# Interface mutations in a minibinder against a GIY-YIG domain-containing protein

The target was a GIY-YIG domain-containing protein from Methanomicrobiaceae.

Target sequence: MNEKGIYCLVFRNPGTTLGIGSLGDVEFSPGWHIYVGSALGQAGFSRVRRHVSLSVEKNKKPRWHVDYLLTSAYFELESVFCGKTAERLECILAGLLGGENVPGFGCSDCRCGSHFFHRDDNPEDEVRSAFEALNLPVHMKKIK

Starting binder sequence: MSEEEEELWAIAREVVKEAGEDFRGLIEELQKKREAVRAVNPQAMRIFEMIARRIKRARDPRERMELIDDLEDVIYLILELAEEQQ

Structure prediction before any mutation:
């Protein structure tokens, strides 16, 4: 039905505090943030298209941690990276990125400390390199 | 409506209770378009049915929520395909 794999969403934000479901109020430093996710279900990467649509339409109540960002006026989705794979590599990808993060974000169902990382500078080259380190051909699309 | 179809939509209603009212709109839209989708892409409807049945038998809450997320993705994909065929 659709290709499957892992992906990153790159957000830009001016600094804000938002309620993020079960995490409570979270303070986000200004700059960029990287979300790491997987699209390994039957619909594959259509999940990524849905994230992009939500960032524009803001037409549902959040269910996932990342939904709170996609529906927020303070977070702008700047780019999306997708790497095709049948393997569950999203936690390994998150580990390759590392650094300043939002503890527990996006990882309630895994053993990672976080799937959401902050950067002071545009991280797009870093994200591309991380996919390359996993030997995953990566496709990037600018949203903004 | 067939016995299999009745069971399918009963499962879908249980998912709405667990996933919330936003999910209701998706289910209602899918029901409206189900015959048009079956005519063009019957496999998409079978995938929806497969995931729904897996949700019914899942006992682990994490597995169940993952399946509900997968179901939501599939509904959006089905509705997308229905729009492209018009």
């Amino acid at each position: 039905m659709n290709e499957k794999g892992i992906y990153c969403l790159v957000f830009r934000n001016p600094g804000t505090t938002l309620g993020i479901g079960s995490l409570g109020d979270v303070e986000f430093s200004p700059g960029w943030h990287i979300y790491v996710g997987s699209a390994l279900g039957q619909a594959g990467f259509s999940r990524v298209r849905r994230h992009v649509s939500l960032s524009v339409e803001k037409n549902k109540k959040p269910r996932w941690h990342v939904d709170y960002l996609l529906t927020s006026a303070y977070f702008e989705l700047e780019s999306v990276f997708c790497g095709k794979t049948a393997e569950r590599l999203e936690c390994i990808l998150a580990g390759l990125l590392g650094g300043e993060n939002v503890p527990g974000f996006g990882c309630s169902d895994c053993r990672c400390g976080s799937h959401f990382f902050h950067r002071d500078d545009n991280p797009e080259d870093e994200v591309r390199s991380a996919f390359e380190a996993l030997n995953l051909p990566v496709h990037m699309k600018k949203i903004k | 409506m067939s016995e299999e179809e009745e069971e399918l939509w009963a499962i879908a209603r249980e998912v709405v209770k667990e996933a919330g009212e936003d999910f209701r709109g998706l289910i209602e839209e899918l029901q409206k378009k189900r015959e048009a989708v079956r005519a063009v892409n019957p496999q998409a409807m079978r995938i929806f049915e497969m995931i729904a049945r897996r949700i019914k038998r899942a006992r682990d809450p994490r597995e169940r929520m993952e399946l509900i997320d997968d179901l939501e993705d599939v509904i959006y994909l089905i509705l997308e395909l229905a729009e492209e065929q018009q």

All structures and binding outcomes described here were predicted by computation, and none was measured in an assay.

## 1. Mutant D73Y/L77V

The binder carrying D73Y/L77V was predicted to underperform the starting design in binding the target. On the binder's fourth helix, D73 had formed salt bridges with target R47 and R50, while L77 had rested against target M1 and A43. The mutant could not be placed reliably on the target. Removing an acid from between arginines was a plausible cause, although the smaller valine may also have contributed.

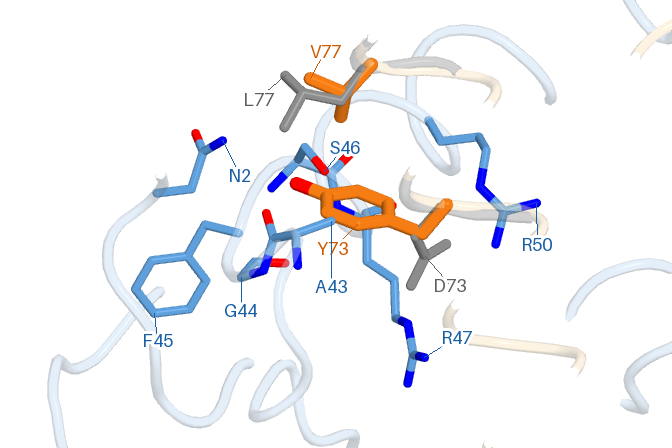
D73Y/L77V laid onto the earlier pose near target A43, R47 and R50, with old side chains gray, new ones orange and target residues blue. In every panel, a dashed line is a polar contact in that particular model; the discussion ignores those that don't recur across predictions.

## 2. Mutant D70Q/V74F

All told, the D70Q/V74F mutant was predicted to bind more weakly than the starting design. Binder D70 had paired with target R47, and V74, a turn further along helix 4, had only grazed target Q42 and A43. No dependable binding mode emerged. Glutamine removed a charge and phenylalanine added bulk, and either could have been responsible.

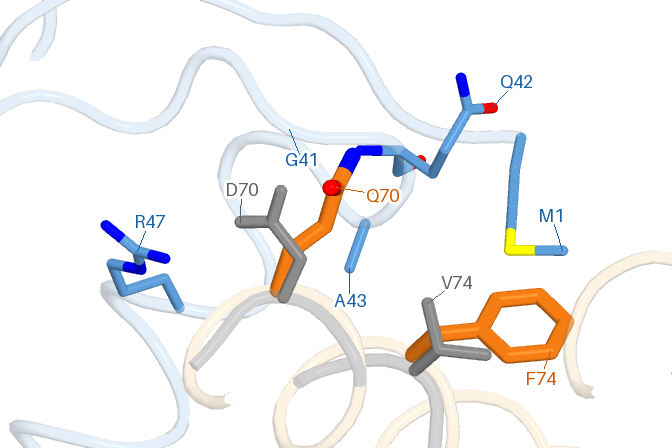
D70Q/V74F laid onto the earlier pose near target Q42, A43 and R47.

## 3. Mutant D69E/D73S

With D69E/D73S included, the binder was expected to fall short of the starting design. Binder D69 had made a salt bridge to target R63 and a hydrogen bond to target W64. Glutamate kept that charge on a longer side chain, whereas serine removed the charge at 73. The placement was again uncertain, and the shared loss of D73 with the first mutant suggested, without proving, that this acid mattered.

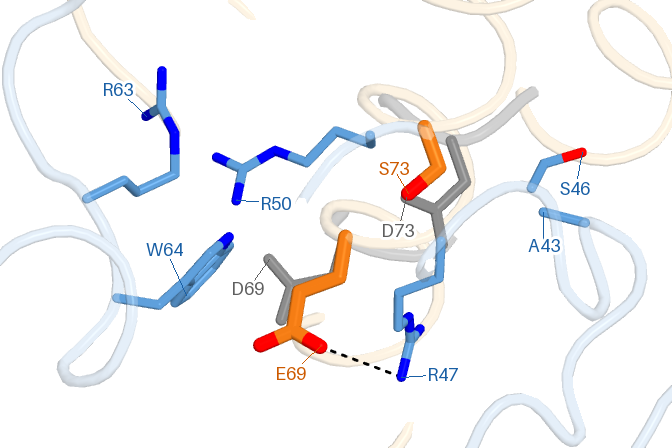
D69E/D73S with target R47, R50, R63 and W64.

## 4. Mutant D69Q/Y76F

The D69Q/Y76F form was predicted to grip the target more tightly, and became the best design so far. Q69 gave up the aspartate's salt bridge and hydrogen bond and lay against target R47 and W64. F76 packed on target R50 as tyrosine had, so that contact did not need the hydroxyl.

Target R63 now met binder F23 and the backbone of A19, while binder L77 left target M1. Releasing R63 to other partners may have helped, but the two mutations were not tested separately.

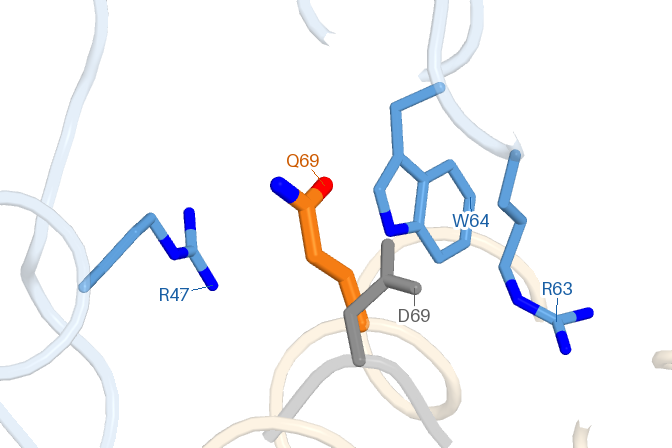
D69Q with target R47, R63 and W64.

## 5. Mutant E72D

In comparison to the best design so far, the binder carrying E72D showed a large loss of predicted affinity. From helix 4, E72 had formed salt bridges with target K60 and R63 and a hydrogen bond with target W64. Aspartate has the same charge but is a methylene shorter, and it left the complex without a well-defined arrangement. The site therefore appeared sensitive to geometry as well as charge.

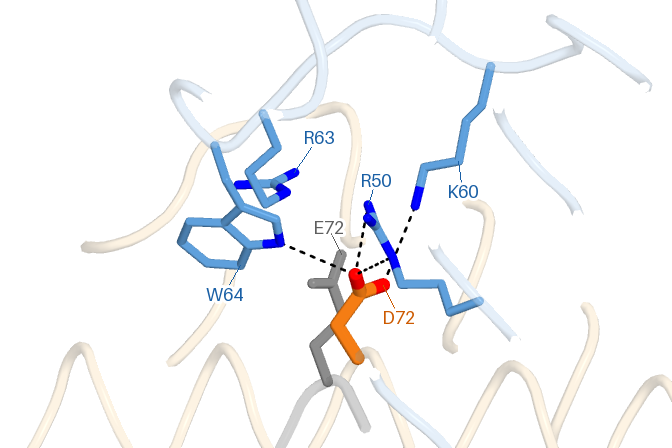
E72D with target R50, K60, R63 and W64.

## 6. Mutant Q69N

Q69N marked a steep regression in predicted binding from the best design so far. Asparagine retained the amide, but the model no longer settled on a convincing complex. The extra length of glutamine may have been needed for a neutral side chain to pack against target R47 and W64.

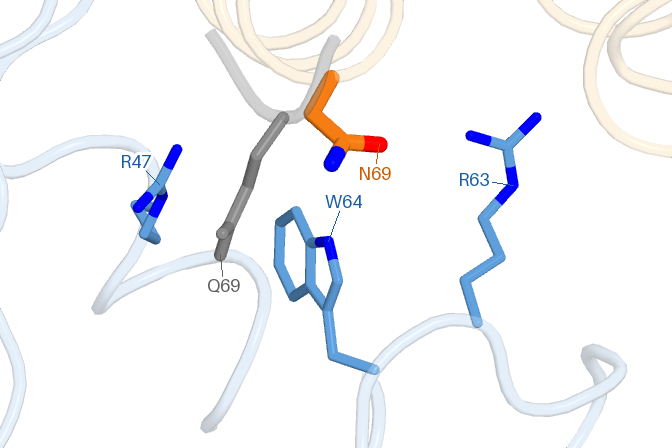
Q69N with target R47, R63 and W64.

## 7. Mutant E29L

The binder carrying E29L was predicted to outperform the best design so far, and replaced it. Neither glutamate nor leucine at this helix 2 position touched the target consistently, so any effect was presumably indirect. Elsewhere, binder E72 came to pack on target R50 and F76 on target R49, and D73 gained a backbone hydrogen bond with target S46. Binder R62 moved away from the like-charged target R111, while E66 lost its salt bridge to target R88.

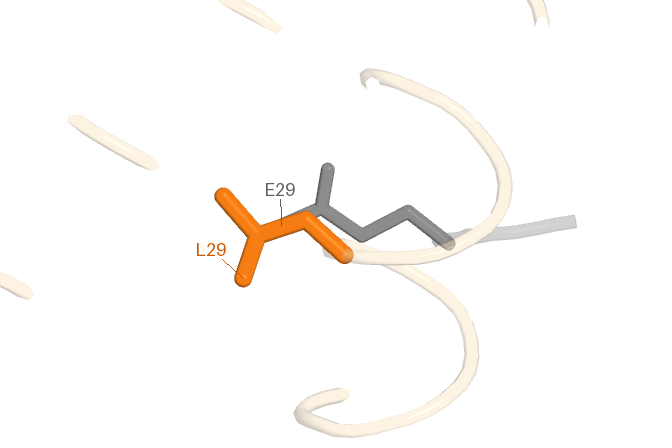
E29L, with no target residue near enough to be drawn.

## 8. Mutant I51Y/E72D

Overall, the I51Y/E72D mutant was predicted to bind far more weakly than the best design so far. On helix 3, I51 had only brushed target Q42, whereas tyrosine packed against it and hydrogen-bonded to its backbone. D72 kept links to target R50 and W64 but exchanged target K60 for R63. The binder shifted, and its D73 lost the bond to target S46. Since E72D had been costly alone, it was the likelier cause.

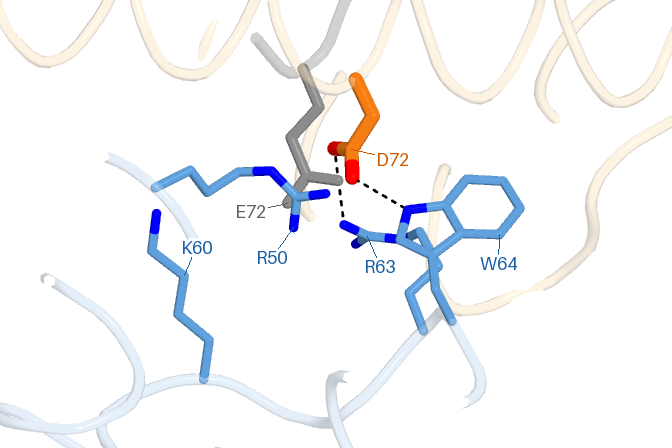
E72D with target R50, K60, R63 and W64.

## 9. Mutant E72K

With E72K present, the binder was expected to trail the best design so far by a wide margin. E72 had bridged target R50 and K60 and accepted a hydrogen bond from target W64. Lysine brought a positive charge to this already basic patch, and repulsion was the probable reason that no credible complex was found.

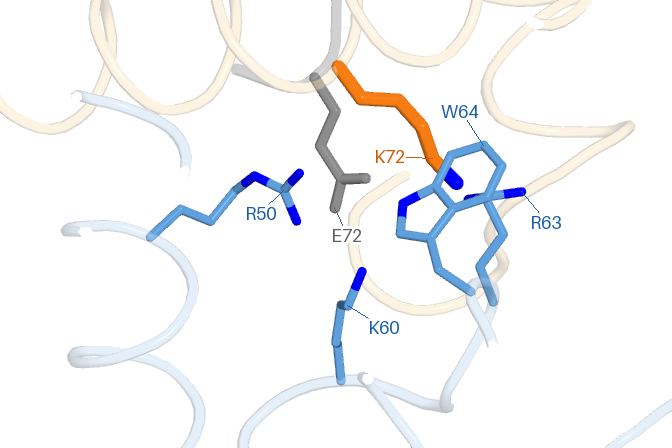
E72K laid onto the earlier pose near target R50, K60, R63 and W64.

## 10. Mutant R62K

The R62K form was predicted to hold the target less tightly than the best design so far. On helix 4, R62 had hydrogen-bonded to the backbone of target S108. Lysine bonded instead to the backbones of target C107 and C110 and packed along the loop from S108 to R111. However, binder E72 lost hold of target R50, and D73 of target S46. The closer fit at the periphery may have come at the expense of the centre.

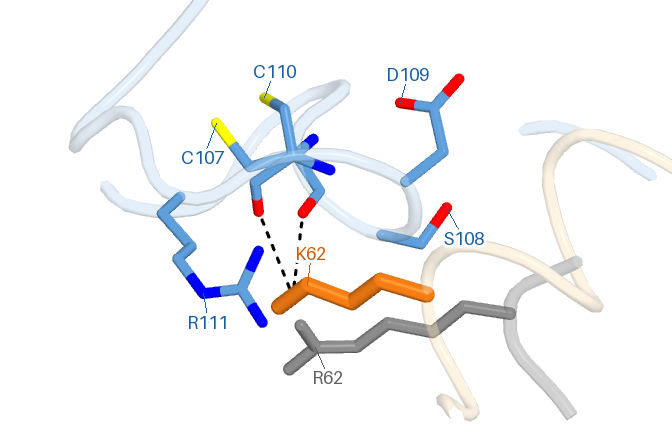
R62K with target C107, S108, D109, C110 and R111.

## 11. Mutant D70E/E83R

Compared with the best design so far, the binder carrying D70E/E83R showed a gain in predicted affinity, and both mutations were kept. E70 only skimmed target G41 and R47, but binder E66 took over the salt bridge to R47 that D70 had made. Position 83, near the end of helix 4, had no lasting target contact before or after. This exchange of partners did not clearly explain the gain.

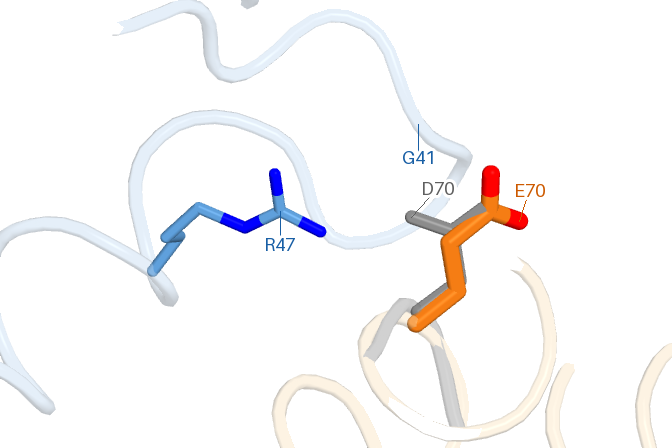
D70E with target G41 and R47.

## 12. Mutant Q69F

Q69F represented a severe setback in predicted binding relative to the best design so far. Although an aromatic ring can stack on arginine or tryptophan, this mutant had no trustworthy placement. The space that Q69 occupied beside target R47 and W64 may have been too confined, or too polar, for a rigid hydrophobic ring.

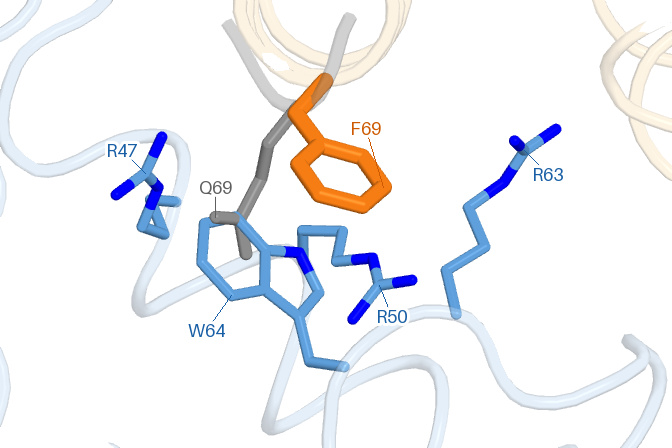
Q69F with target R47, R50, R63 and W64.

## 13. Mutant M50D/M65D

The binder carrying M50D/M65D was predicted to surpass the best design so far, and took its place. On helix 3, D50 replaced methionine's packing on target Q42 with a hydrogen bond. On helix 4, D65 packed on target W64 as M65 had.

Helix 1 also gained backbone hydrogen bonds, from binder V15 to target R63 and from A19 to the backbone of target K61, and binder I68 settled against R63. Added negative charge plausibly suited this basic surface, though neither mutation could be credited individually.

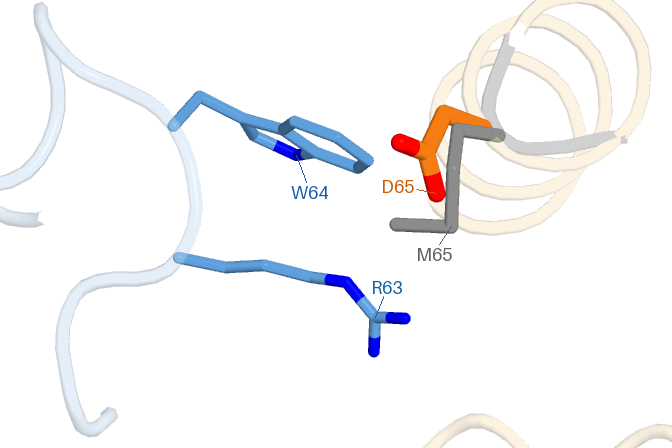
M65D with target R63 and W64.

## 14. Mutant Q43K/I47A

On balance, the Q43K/I47A mutant was predicted to bind much like the best design so far, and was not retained. On helix 3, K43 touched target M1 more lightly than glutamine had, while A47 still packed on target Q42. This edge of the interface seemed to tolerate a smaller side chain, unless the mutations offset each other.

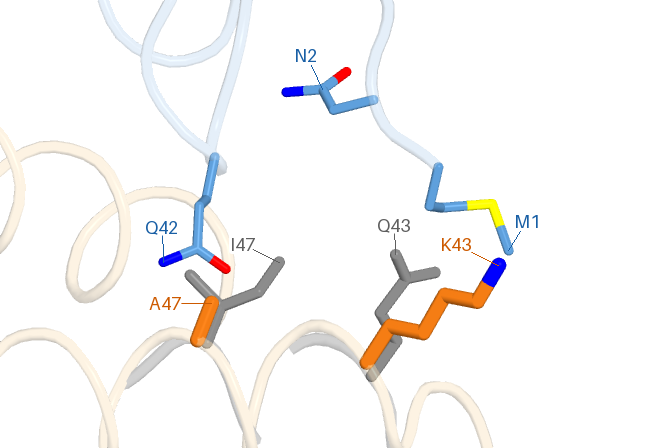
Q43K/I47A with target M1, N2 and Q42.

## 15. Mutant K56E

With K56E included, the binder was expected to perform far below the best design so far. Neither residue at this helix 3 position made a persistent target contact, yet the bonds from binder V15 and A19 to target R63 and K61 disappeared. The charge reversal may have disturbed the binder's own helices. Extra negative charge was evidently not helpful everywhere.

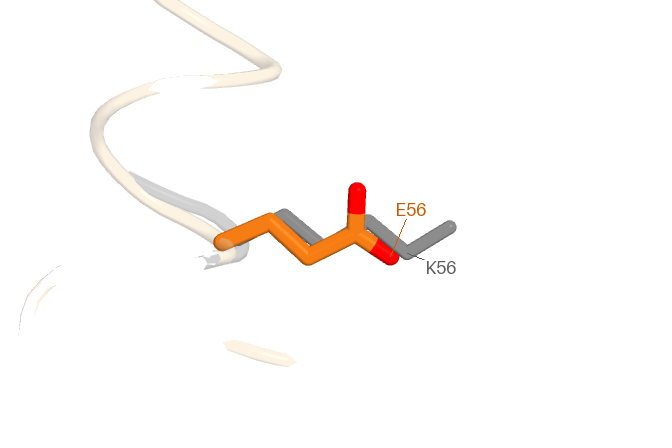
K56E, with no target residue near enough to be drawn.

## 16. Mutant I51Y/E72D

The I51Y/E72D form, now built on the updated design, was predicted to grip less tightly than the best design so far. Y51 again bonded to the backbone of target Q42, but binder D50 lost its hydrogen bond to that residue. D72 kept glutamate's links to target R50, K60 and W64, so aspartate could reach these partners. Doing so may have altered how the binder sat, since the V15 and A19 bonds gave way to one between A19 and target R63.

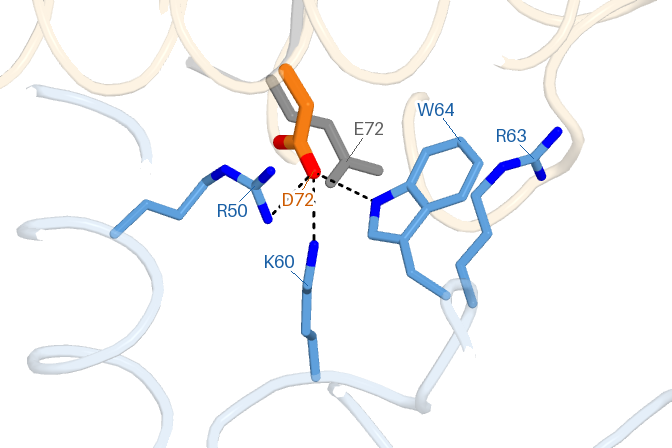
E72D with target R50, K60, R63 and W64.

## 17. Mutant R13V/Q43K

Relative to the best design so far, the binder carrying R13V/Q43K showed a large drop in predicted affinity. Position 13 on helix 1 stayed clear of the target, and K43 packed on target M1 as glutamine had, but binder V15 lost its bond to target R63. Because Q43K had been tolerated alongside I47A, suspicion fell on R13V. Valine favors helices less than arginine does and might have unsettled helix 1.

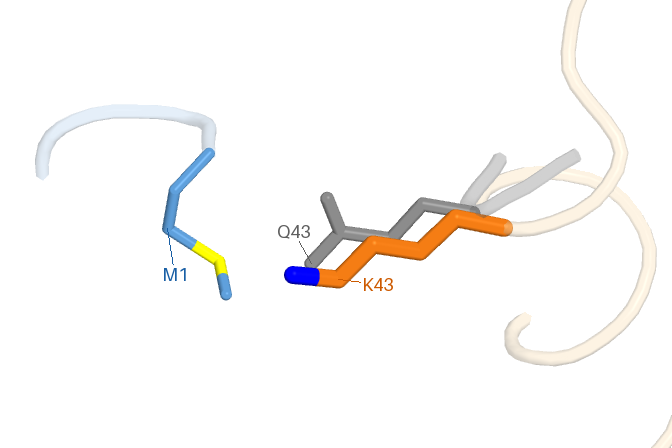
Q43K with target M1.

## 18. Mutant I11N/I51Y

I11N/I51Y was a step back in predicted binding from the best design so far. Position 11 on helix 1 had no stable target contact with either residue, though asparagine could have weakened the helix. Y51 packed more fully on target Q42 than isoleucine had, but binder D50 again lost its bond there, suggesting competition for Q42. Binder A19 switched from target K61 to R63, and V15 lost its bond to R63.

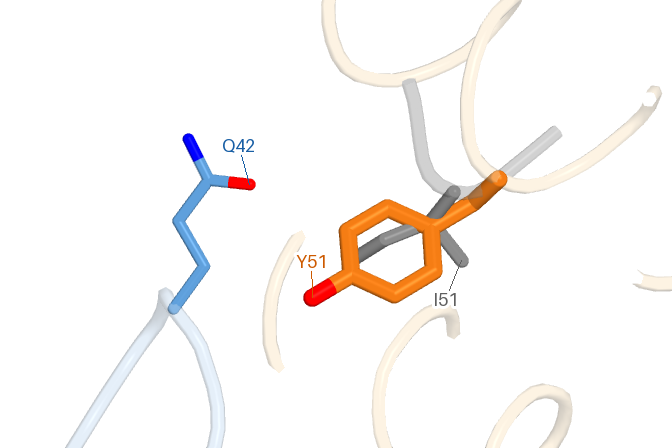
I51Y with target Q42.

## 19. Mutant I11N/E72D

The binder carrying I11N/E72D was predicted to underperform the best design so far. N11 remained away from the target. D72 preserved the salt bridges to target R50 and K60 but lost the hydrogen bond to target W64, and binder D65 also left W64. Target R63 gained binder D22 and A19 as partners, while the V15 bond to R63 and the A19 bond to target K61 were lost. Either mutation could have contributed.

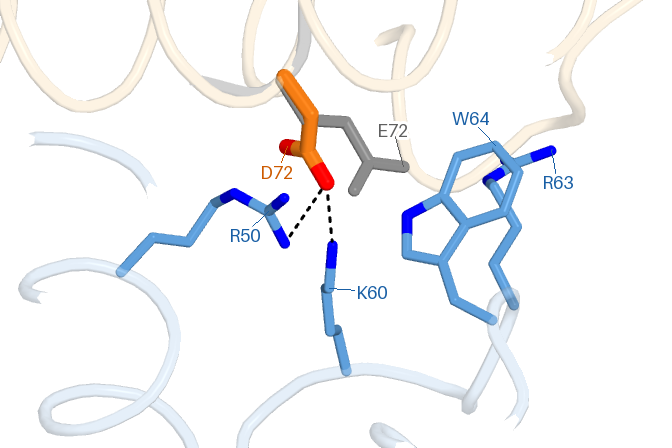
E72D with target R50, K60, R63 and W64.

## The final design and what the target favored

The best design overall was mutant 13, carrying E29L/M50D/M65D/D69Q/D70E/Y76F/E83R. It was predicted to bind far better than the starting design, with a confidently modelled interface.

Final binder sequence: MSEEEEELWAIAREVVKEAGEDFRGLIELLQKKREAVRAVNPQAMRIFEDIARRIKRARDPRERDELIQELEDVIFLILELAREQQ

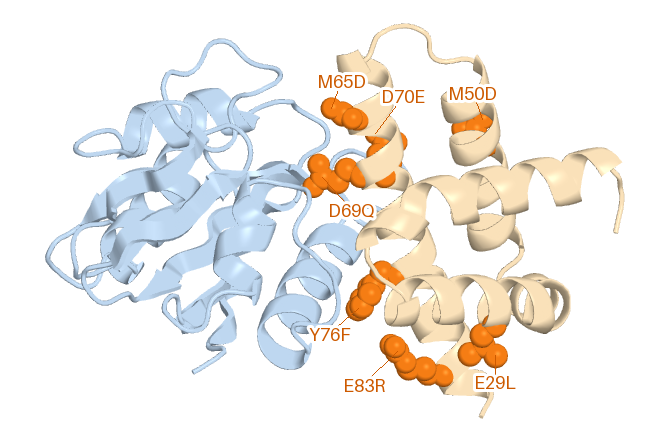
The final complex, with the target pale blue, the binder pale orange and side chains differing from the start as orange spheres.

The predictions favored an acidic face on binder helix 4, set against the target's basic residues. Glutamate at 72 engaged target R50, K60 and W64, aspartate at 73 paired with target R47 and R50, and glutamate at 80 paired with target R49. Between these charges, the favored design had a flexible glutamine at 69 against target R47 and W64, and an aromatic ring at 76 against target R49, R50 and S53.

Around that centre, binder D65 and I68 lay against target W64, and D50 hydrogen-bonded to target Q42. Helix 1 held the target's K60–R63 loop through the backbones of V15 and A19 and a salt bridge from E18.

The predictions argued against aspartate or lysine at 72, asparagine or phenylalanine at 69, lysine at 62 and glutamate at 56. Replacing D73 or introducing I11N, R13V or I51Y was also disfavored, though only in combination with other mutations. Added peripheral contacts were not enough when the central salt bridges or the helix 1 bonds were lost, and residues away from the target could not be assumed safe to change.